Interviewer: The surface this nanobody covers, on a DUF6984 family protein from Neisseria, is a stretch of strands and neighbouring loops, where aromatic and aliphatic side chains lie among charged ones.

The target sequence is MAHPRPLDEREQRLLAILTARIFPPYRHSNFRHCGLVLPLDDGGMGSLRFVCPDAAAEETGGILPVAEYQADDSDGIPVLATLYALSDGSLYEIGIWKADFQAVRDFPP

The starting nanobody is QVQLQESGGGLVQAGGSLRLSCATSTHLSNIGILAWFRQAPGKEREFVAVLFPTAGSTDYANSVKNRFTISRDNAKNTVYLQMNSLKPEDTAVYYCAAQLKRNFGTYTYSSDNWGQGTQVTVSS

Predicted complex (target, then binder):
């Protein structure tokens, strides 16, 4: 569908916010990514799947929520971002949920 | 797809209380997000409250903060909106809406699902 691309500046800020909020059980884990993402088809909420060009495309078990961040979008509607990782430390996904299910306007603020 | 059914609306005097229910057709552990909205005649639909069931966090519109509270009963697959200190300005049709949890095997999210609405009328 979409082609892998680097994270943009806003997405890099979001990843930095999430990385600072790693849950206590995972704080000493070494999380990794290749700098490339695929945007998910979520109606413009902005969810991203991490990808590496040399990796197999198959999914593995052990997808874990490792960080969360909540803030309001510019229209006052709450947005929750969750960082997911595989058990081996590879970043898997940033899932983004807007409470009214509409496209995100300005998140993170 | 999840089916949602609101109930608990009615006529109440200002300062009174009502509890709305949103019954879901699935276990709440399958819900990624559930939110309450309201629409008064001639107005745009507005956000009231949200529950993120996995995170357990909640949030509220400023106009209802400290008066409305979301809670849930997992055994009944039901989310509640407790509305206290009701004002005539709270008069509206109230809707619940939800999306299922992310399916990590896909590149798409599930569609949002909306209930039919329940009328709340607050008289002076």
């Amino acid at each position: 569908m979409a082609h892998p691309r680097p994270l943009d500046e806003r997405e890099q800020r979001l990843l930095a916010i999430l990385t600072a909020r790693i849950f206590p059980p995972y704080r000493h884990s070494n999380f990794r990514h290749c700098g490339l993402v695929l945007p998910l088809d979520d109606g413009g909420m902005g969810s991203l799947r991490f990808v590496c060009p040399d990796a197999a495309a198959e999914e593995t078990g052990g997808i874990l929520p490792v960080a969360e961040y909540q803030a309001d979008d510019s229209d006052g509607i709450p947005v929750l971002a969750t960082l997911y990782a595989l058990s081996d430390g590879s970043l898997y996904e940033i899932g983004i949920w807007k409470a009214d299910f509409q496209a995100v306007r300005d998140f993170p603020p | 797809q999840v089916q949602l059914q609101e109930s608990g609306g009615g006529l109440v005097q200002a300062g009174g209380s009502l509890r709305l229910s949103c019954a879901t057709s699935t276990h709440l552990s399958n819900i990624g997000i559930l939110a309450w909205f309201r629409q008064a005649p001639g107005k745009e639909r507005e956000f009231v409250a949200v529950l993120f069931p996995t995170a357990g966090s909640t949030d509220y519109a400023n106009s209802v903060k400290n008066r409305f509270t979301i809670s849930r009963d997992n055994a009944k697959n039901t989310v509640y909106l407790q509305m206290n200190s009701l004002k005539p300005e709270d008069t509206a049709v109230y809707y619940c809406a939800a999306q299922l949890k992310r399916n990590f095997g896909t590149y798409t999210y599930s569609s949002d699902n909306w209930g039919q609405g329940t009328q709340v009328t607050v008289s002076s």

How do they meet?

Designer: All structures and binding effects here are computed, and none is measured. Numbering runs sequentially along each chain, without an antibody scheme. The binder's CDR2 and nearby framework cover target residues around Pro78. Its CDR3 reaches from the target's Trp97 and Phe101 to the Asp41 loop and a patch around Tyr92.

Interviewer: Each round alters the parent sequence, the best so far. What does Ser57Thr + Phe104Val do?

Designer: It ranks worse. In CDR2, binder residue 57 loses its hydrogen bond to the target's Gln70. In CDR3, Phe104 lies against the target's Ile63, Tyr84, Tyr92 and Glu93, whereas valine reaches only Ile63, probably being too small. Nearby backbone bonds to the target's Arg49 and Asp41 also disappear.

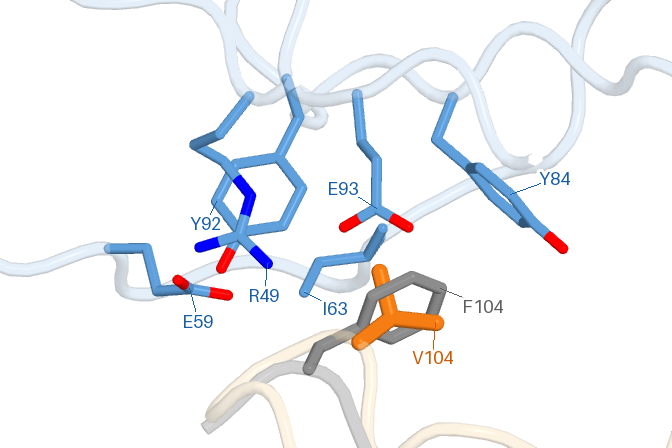
Phe104Val near target Ile63, Tyr84 and Tyr92, with the old side chain gray, the new one orange and target residues blue. These views use one predicted model apiece and draw its polar contacts as dashes; the text follows the consensus of the predictions, so the two can differ.

Interviewer: And Val50Tyr + Tyr107Ser?

Designer: That ranks far worse, and no reliable arrangement emerges. Tyrosine may be too bulky where CDR2's Val50 meets the target's Pro78 and Ala99. Serine also removes a CDR3 ring that covers the target's Leu38, Leu40 and Arg49.

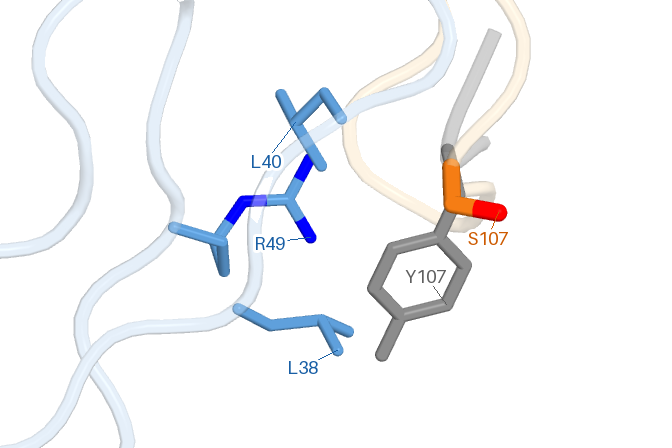
Tyr107Ser beside target Leu38, Leu40 and Arg49.

Interviewer: What about Asp59Val + Asp112Asn?

Designer: The pair ranks far worse. Valine removes a like charge near the target's Asp72, but trades contact with Pro78 for Gln70. Asn112 in CDR3 still touches the target's Phe101. The binder shifts, and its Phe104 leaves the target's Ile63, Tyr84 and Tyr92, which may outweigh any charge relief.

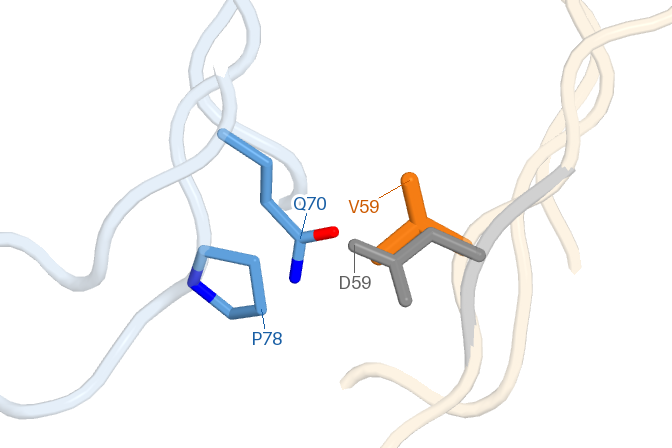
Asp59Val with target Gln70 and Pro78, the old binder overlaid on the new pose.

Interviewer: How does Phe104Asp + Thr106Asp fare?

Designer: Worse than the parent sequence. Neither aspartate keeps a stable contact, so the ring's packing and Thr106's backbone bond to the target's Arg49 are gone. The binder's Tyr107 also loses its bond to target Asp41. Carboxylates seem ill-suited to a largely hydrophobic patch bordered by a glutamate.

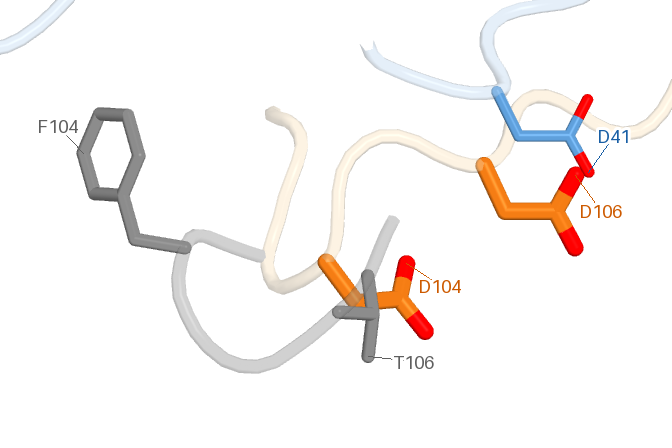
Phe104Asp + Thr106Asp with target Asp41, the old binder overlaid on the new pose.

Interviewer: Take Leu100Ile + Tyr107Phe.

Designer: This ranks worse, though the contacts do not show why. Binder residue 100, in CDR3, only grazes the target's Trp97 in either form. Phe107 retains tyrosine's contacts and adds the target's Met1.

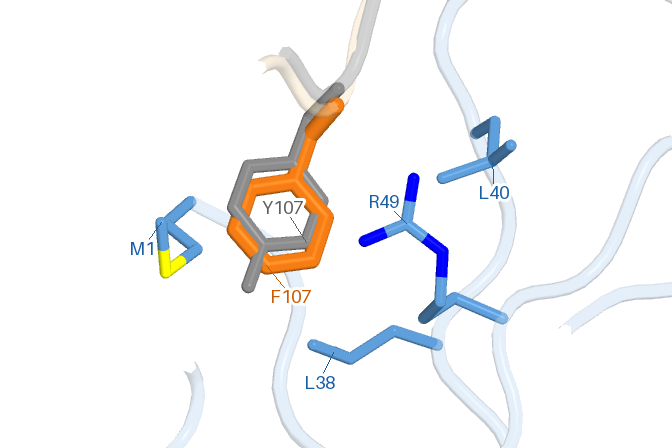
Tyr107Phe with target Met1, Leu38, Leu40 and Arg49.

Interviewer: What follows from Val50Glu + Phe104Val + Thr106Ala?

Designer: A far worse ranking, with the binder's placement uncertain. Glutamate brings charge to a nonpolar contact with the target's Pro78 and Ala99, while binder residues 104 and 106 both shrink. Any of these could contribute.

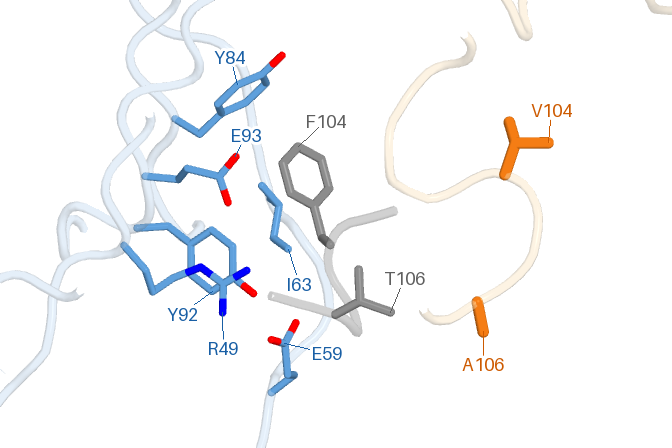
Phe104Val + Thr106Ala near target Arg49, Ile63 and Tyr92, the variant overlaid on the earlier pose.

Interviewer: And Phe52Ser + Ala97Leu?

Designer: It ranks far worse and yields no dependable complex. Serine removes the CDR2 ring resting on the target's Leu80. Leucine may crowd the target's Phe101, which the small Ala97 touches from the base of CDR3.

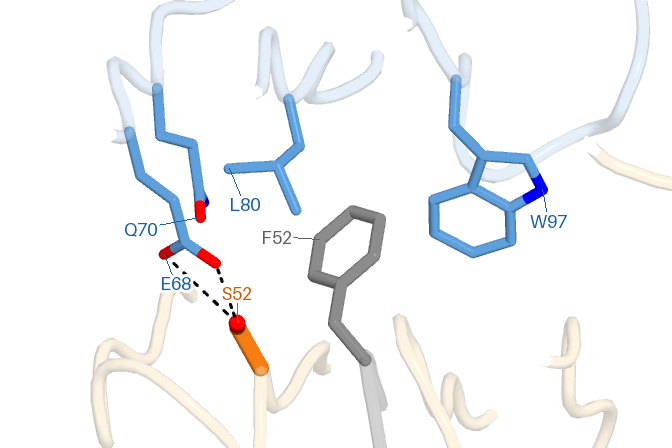
Phe52Ser near target Gln70, Leu80 and Trp97.

Interviewer: What about Ala97Ser + Tyr107Phe?

Designer: The ranking is worse, without an evident cause. Both residues keep their contacts, and the binder's Phe37 gains the target's Ala99. Both variants with Phe107 fall behind, so its missing hydroxyl may matter here, but neither isolates it.

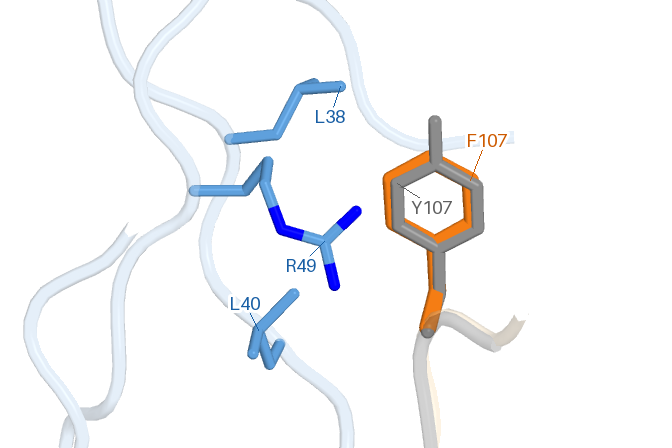
Tyr107Phe beside target Leu38, Leu40 and Arg49.

Interviewer: Where does Ser57Val + Phe104Leu land?

Designer: It ranks worse. Valine has no hydroxyl to bond with the target's Gln70, and Leu104 finds no lasting contact. Hydrophobicity alone apparently does not replace the flat ring.

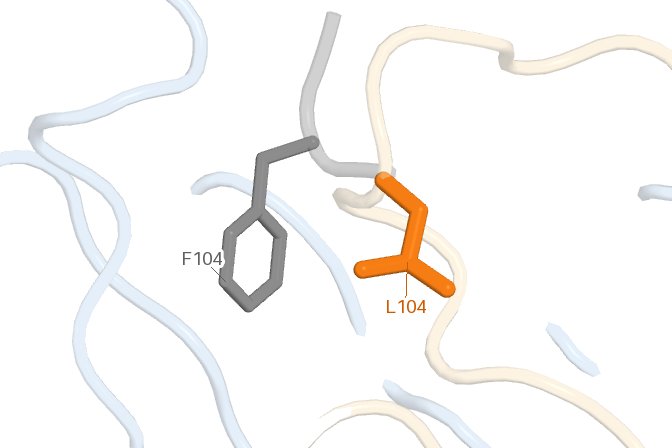
Phe104Leu, with the old binder overlaid on the new pose and no target residue close enough to draw.

Interviewer: And Gly32His + Phe104Leu?

Designer: Far worse, with no trustworthy docking. Gly32 in CDR1 only skims the target's Trp97. Since Leu104 does less damage alongside Val57, I suspect histidine crowds this spot or disturbs the loop.

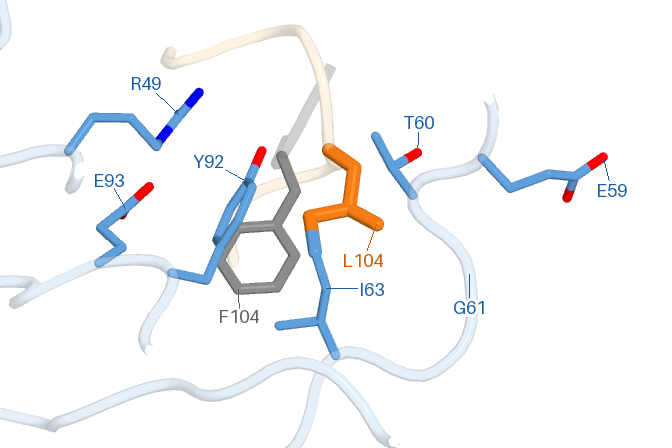
Phe104Leu near target Arg49, Ile63, Tyr92 and Glu93.

Interviewer: How about Gln99Tyr + Phe104Trp?

Designer: Those rank worse. Tyr99 in CDR3 keeps the target's Trp97 and Phe101 and adds Met45. Trp104 holds the target's Ile63, Tyr84 and Tyr92 but loses Glu93, so a larger ring may fit less neatly.

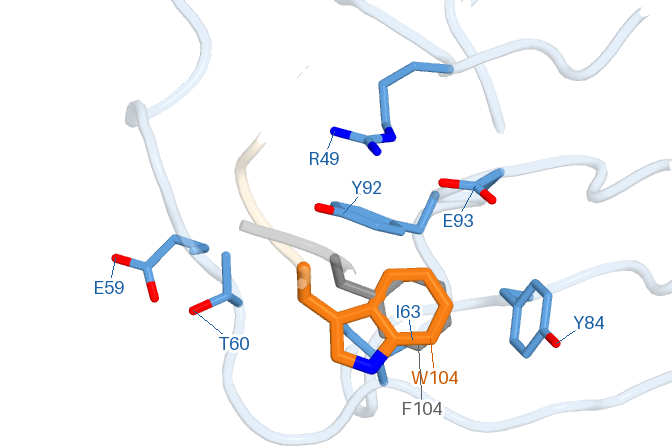
Phe104Trp with target Ile63, Tyr84, Tyr92 and Glu93.

Interviewer: And Gln99Phe + Phe104Tyr?

Designer: This pair ranks far worse, and the prediction settles on no convincing pose. Binder residue 99 loses its polar group beside the target's Trp97, and residue 104 gains a hydroxyl that may not fit. Neither can be singled out.

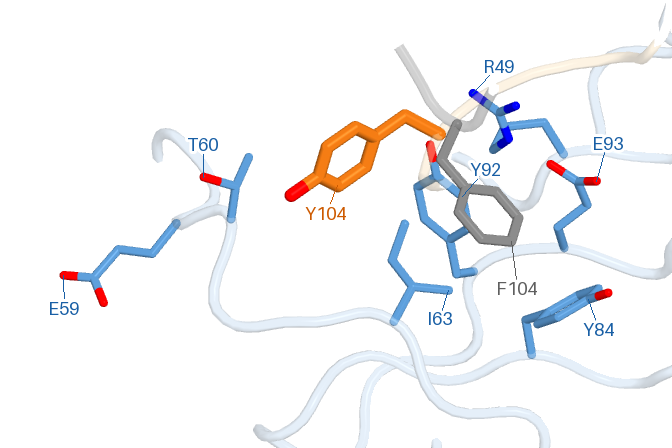
Phe104Tyr with target Ile63, Tyr84, Tyr92 and Glu93.

Interviewer: What does Asp59Trp + Thr106Glu give?

Designer: A worse ranking. Glu106 retains the backbone bond to the target's Arg49. Trp59, like valine earlier, meets the target's Gln70 instead of Pro78. The binder's Phe47 and Val50 lose target Ile77 and Pro78 respectively, suggesting that this flank loosens.

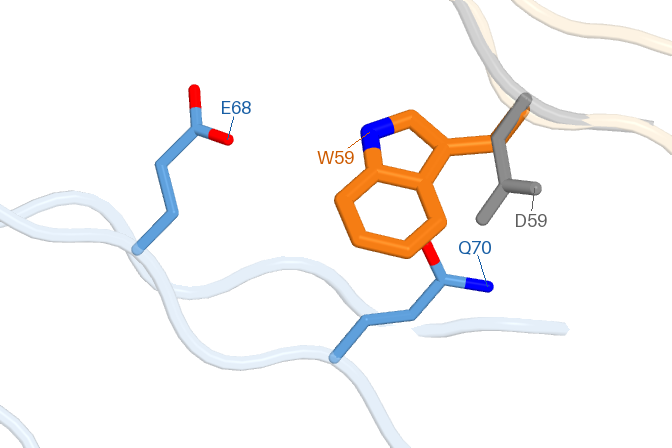
Asp59Trp with target Glu68 and Gln70, the old binder overlaid on the new pose.

Interviewer: What about Ser57Lys + Tyr107Glu + Asp112Val?

Designer: It ranks better and becomes the parent sequence. Lys57 exchanges the bond to the target's Gln70 for contact with Leu80. Glu107 stops packing against the target's Arg49 but keeps Leu38, Leu40 and the Asp41 backbone bond. Val112 offers the target's Phe101 a nonpolar partner in place of a charge, though the binder's Trp114 loses that ring. The credit cannot be divided.

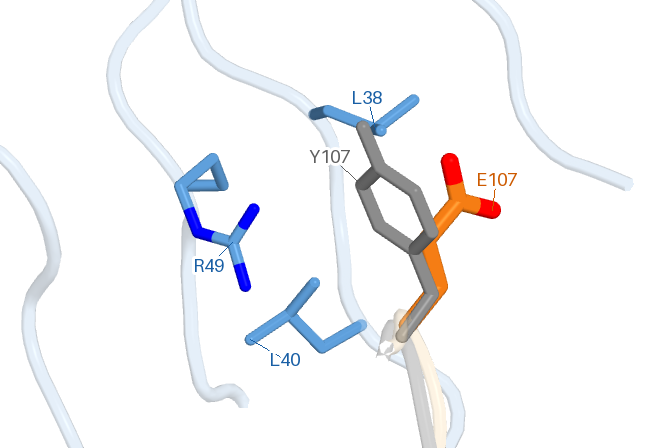
Tyr107Glu beside target Leu38, Leu40 and Arg49.

Interviewer: From there, Arg102Leu + Phe104Leu?

Designer: That ranks far worse. In the current parent, CDR3's Arg102 forms a salt bridge with the target's Glu93, despite the like charge of nearby Arg49. Leucine cannot form it. Leu104 loses the target's Tyr84 and Glu93, plus backbone bonds to Arg49 and Tyr92. A new salt bridge from binder Lys57 to target Glu68 evidently does not compensate.

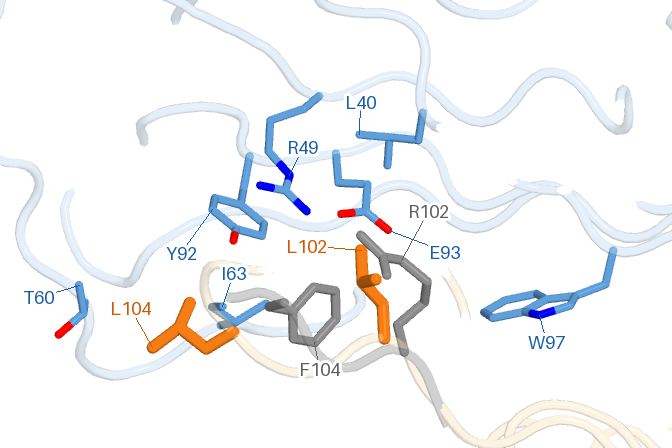
Arg102Leu + Phe104Leu near target Arg49, Ile63, Tyr92 and Glu93.

Interviewer: And Gln99Arg + Leu100Arg?

Designer: They rank better, and both carry forward. Arg99 stays against the target's Trp97 but leaves Phe101, while Arg100, like leucine, only brushes Trp97. The target's Leu40 passes from binder Glu107 to Tyr109. These contacts explain little, although positive charge might suit the target's acidic Asp41 and Asp42.

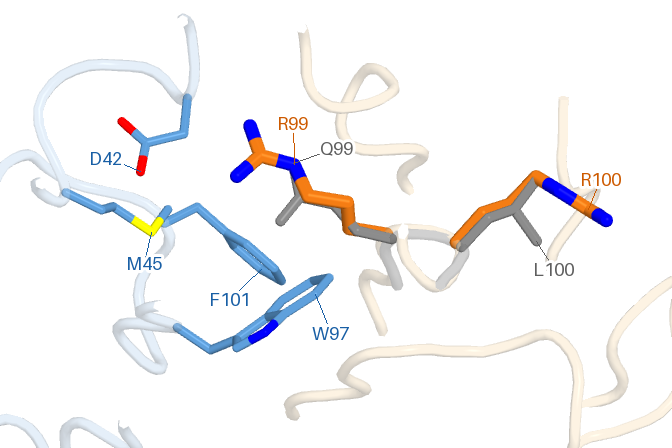
Gln99Arg + Leu100Arg with target Asp42, Met45, Trp97 and Phe101.

Interviewer: What happens with Pro53Val + Tyr109Phe?

Designer: The ranking is better, making this the new parent sequence. Phe109 in CDR3 gives up a hydrogen bond to the target's Ser47 but keeps its packing and the Asp41 backbone bond. Binder residue 53 has no consistent contact either way, yet replacing proline may let CDR2 settle: its Phe52 gains target Pro78, and its Lys57 pairs with target Glu68. The binder's Phe104 also gains a backbone bond to target Arg49.

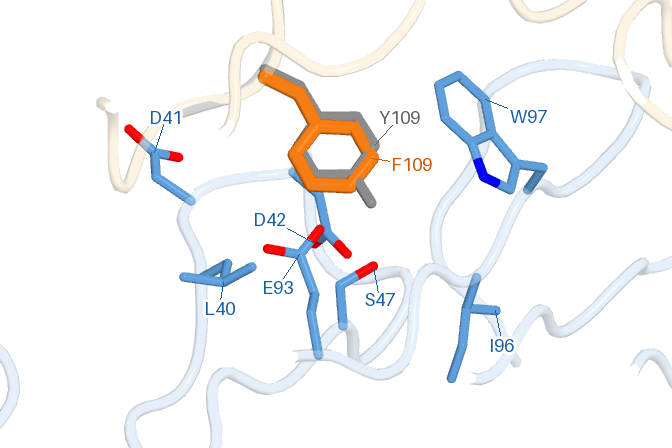
Tyr109Phe with target Leu40, Asp41, Asp42, Ser47 and Trp97.

Interviewer: And Arg102Lys + Glu107Gly?

Designer: It ranks worse. Lys102 preserves the salt bridge to the target's Glu93 and contact with Trp97. Gly107, however, loses the target's Leu38, Leu40 and Asp41, and neighbouring backbone bonds to Arg49 and Asp41 vanish. Glycine's flexibility is the likelier cause.

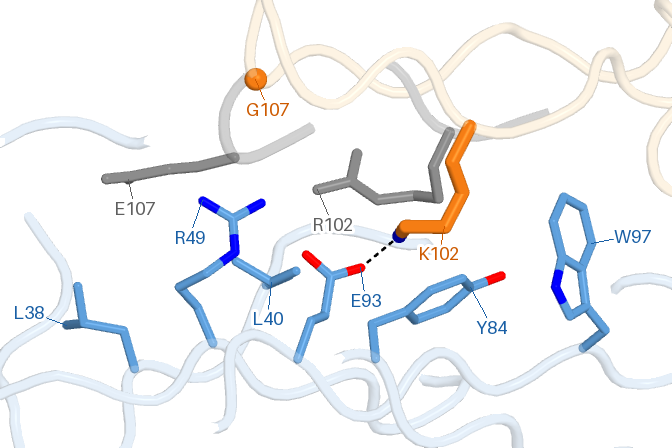
Arg102Lys + Glu107Gly near target Leu38, Leu40, Arg49 and Glu93.

Interviewer: Which design is best overall?

Designer: The one carrying Pro53Val + Ser57Lys + Gln99Arg + Leu100Arg + Tyr107Glu + Tyr109Phe + Asp112Val. It ranks far better than the start, with a confidently predicted interface.

Its sequence is QVQLQESGGGLVQAGGSLRLSCATSTHLSNIGILAWFRQAPGKEREFVAVLFVTAGKTDYANSVKNRFTISRDNAKNTVYLQMNSLKPEDTAVYYCAARRKRNFGTETFSSVNWGQGTQVTVSS

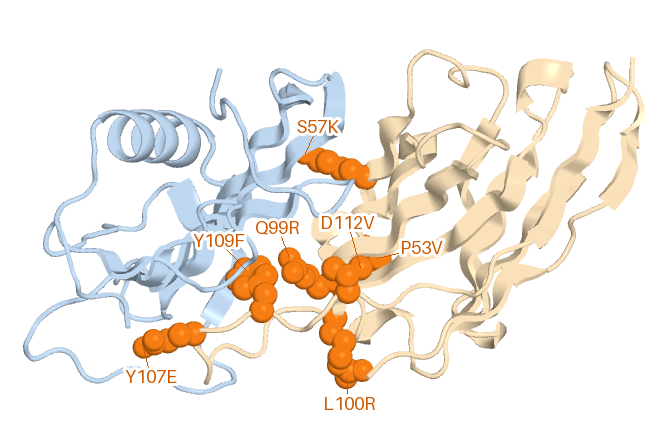
The whole final complex, target pale blue and binder pale orange, with side chains that differ from the start as orange spheres.

Interviewer: So what does this target want from a binder?

Designer: The predictions favor nonpolar cover: binder Phe47, Val50 and Phe52 around the target's Pro78, and Ile33, Phe37, a small Ala97 and Val112 around its Phe101. They favor binder Phe104 against the target's Ile63, Tyr84 and Tyr92, since every variant replacing it ranks worse, though always alongside other substitutions.

They also favor well-placed positive charge. Binder Lys57 pairs with target Glu68, Arg102 pairs with Glu93, and Arg99 lies on Trp97 while bonding to the Asp42 backbone. Binder residues 104 to 109 supply backbone bonds to the target's Arg49, Tyr92 and Asp41, with Glu107 against its Leu38 and Leu40, and the Phe109 ring against its Leu40 and Trp97.

With the caution that no substitution appears alone, the predictions argue against bulk at binder positions 32, 50 and 97, charge at 50, and very small residues at 52 or 107. They also disfavor hydrophobic replacements for binder Asp59, which hydrogen-bonds to the target's Gln70 in the final model despite the nearby Asp72.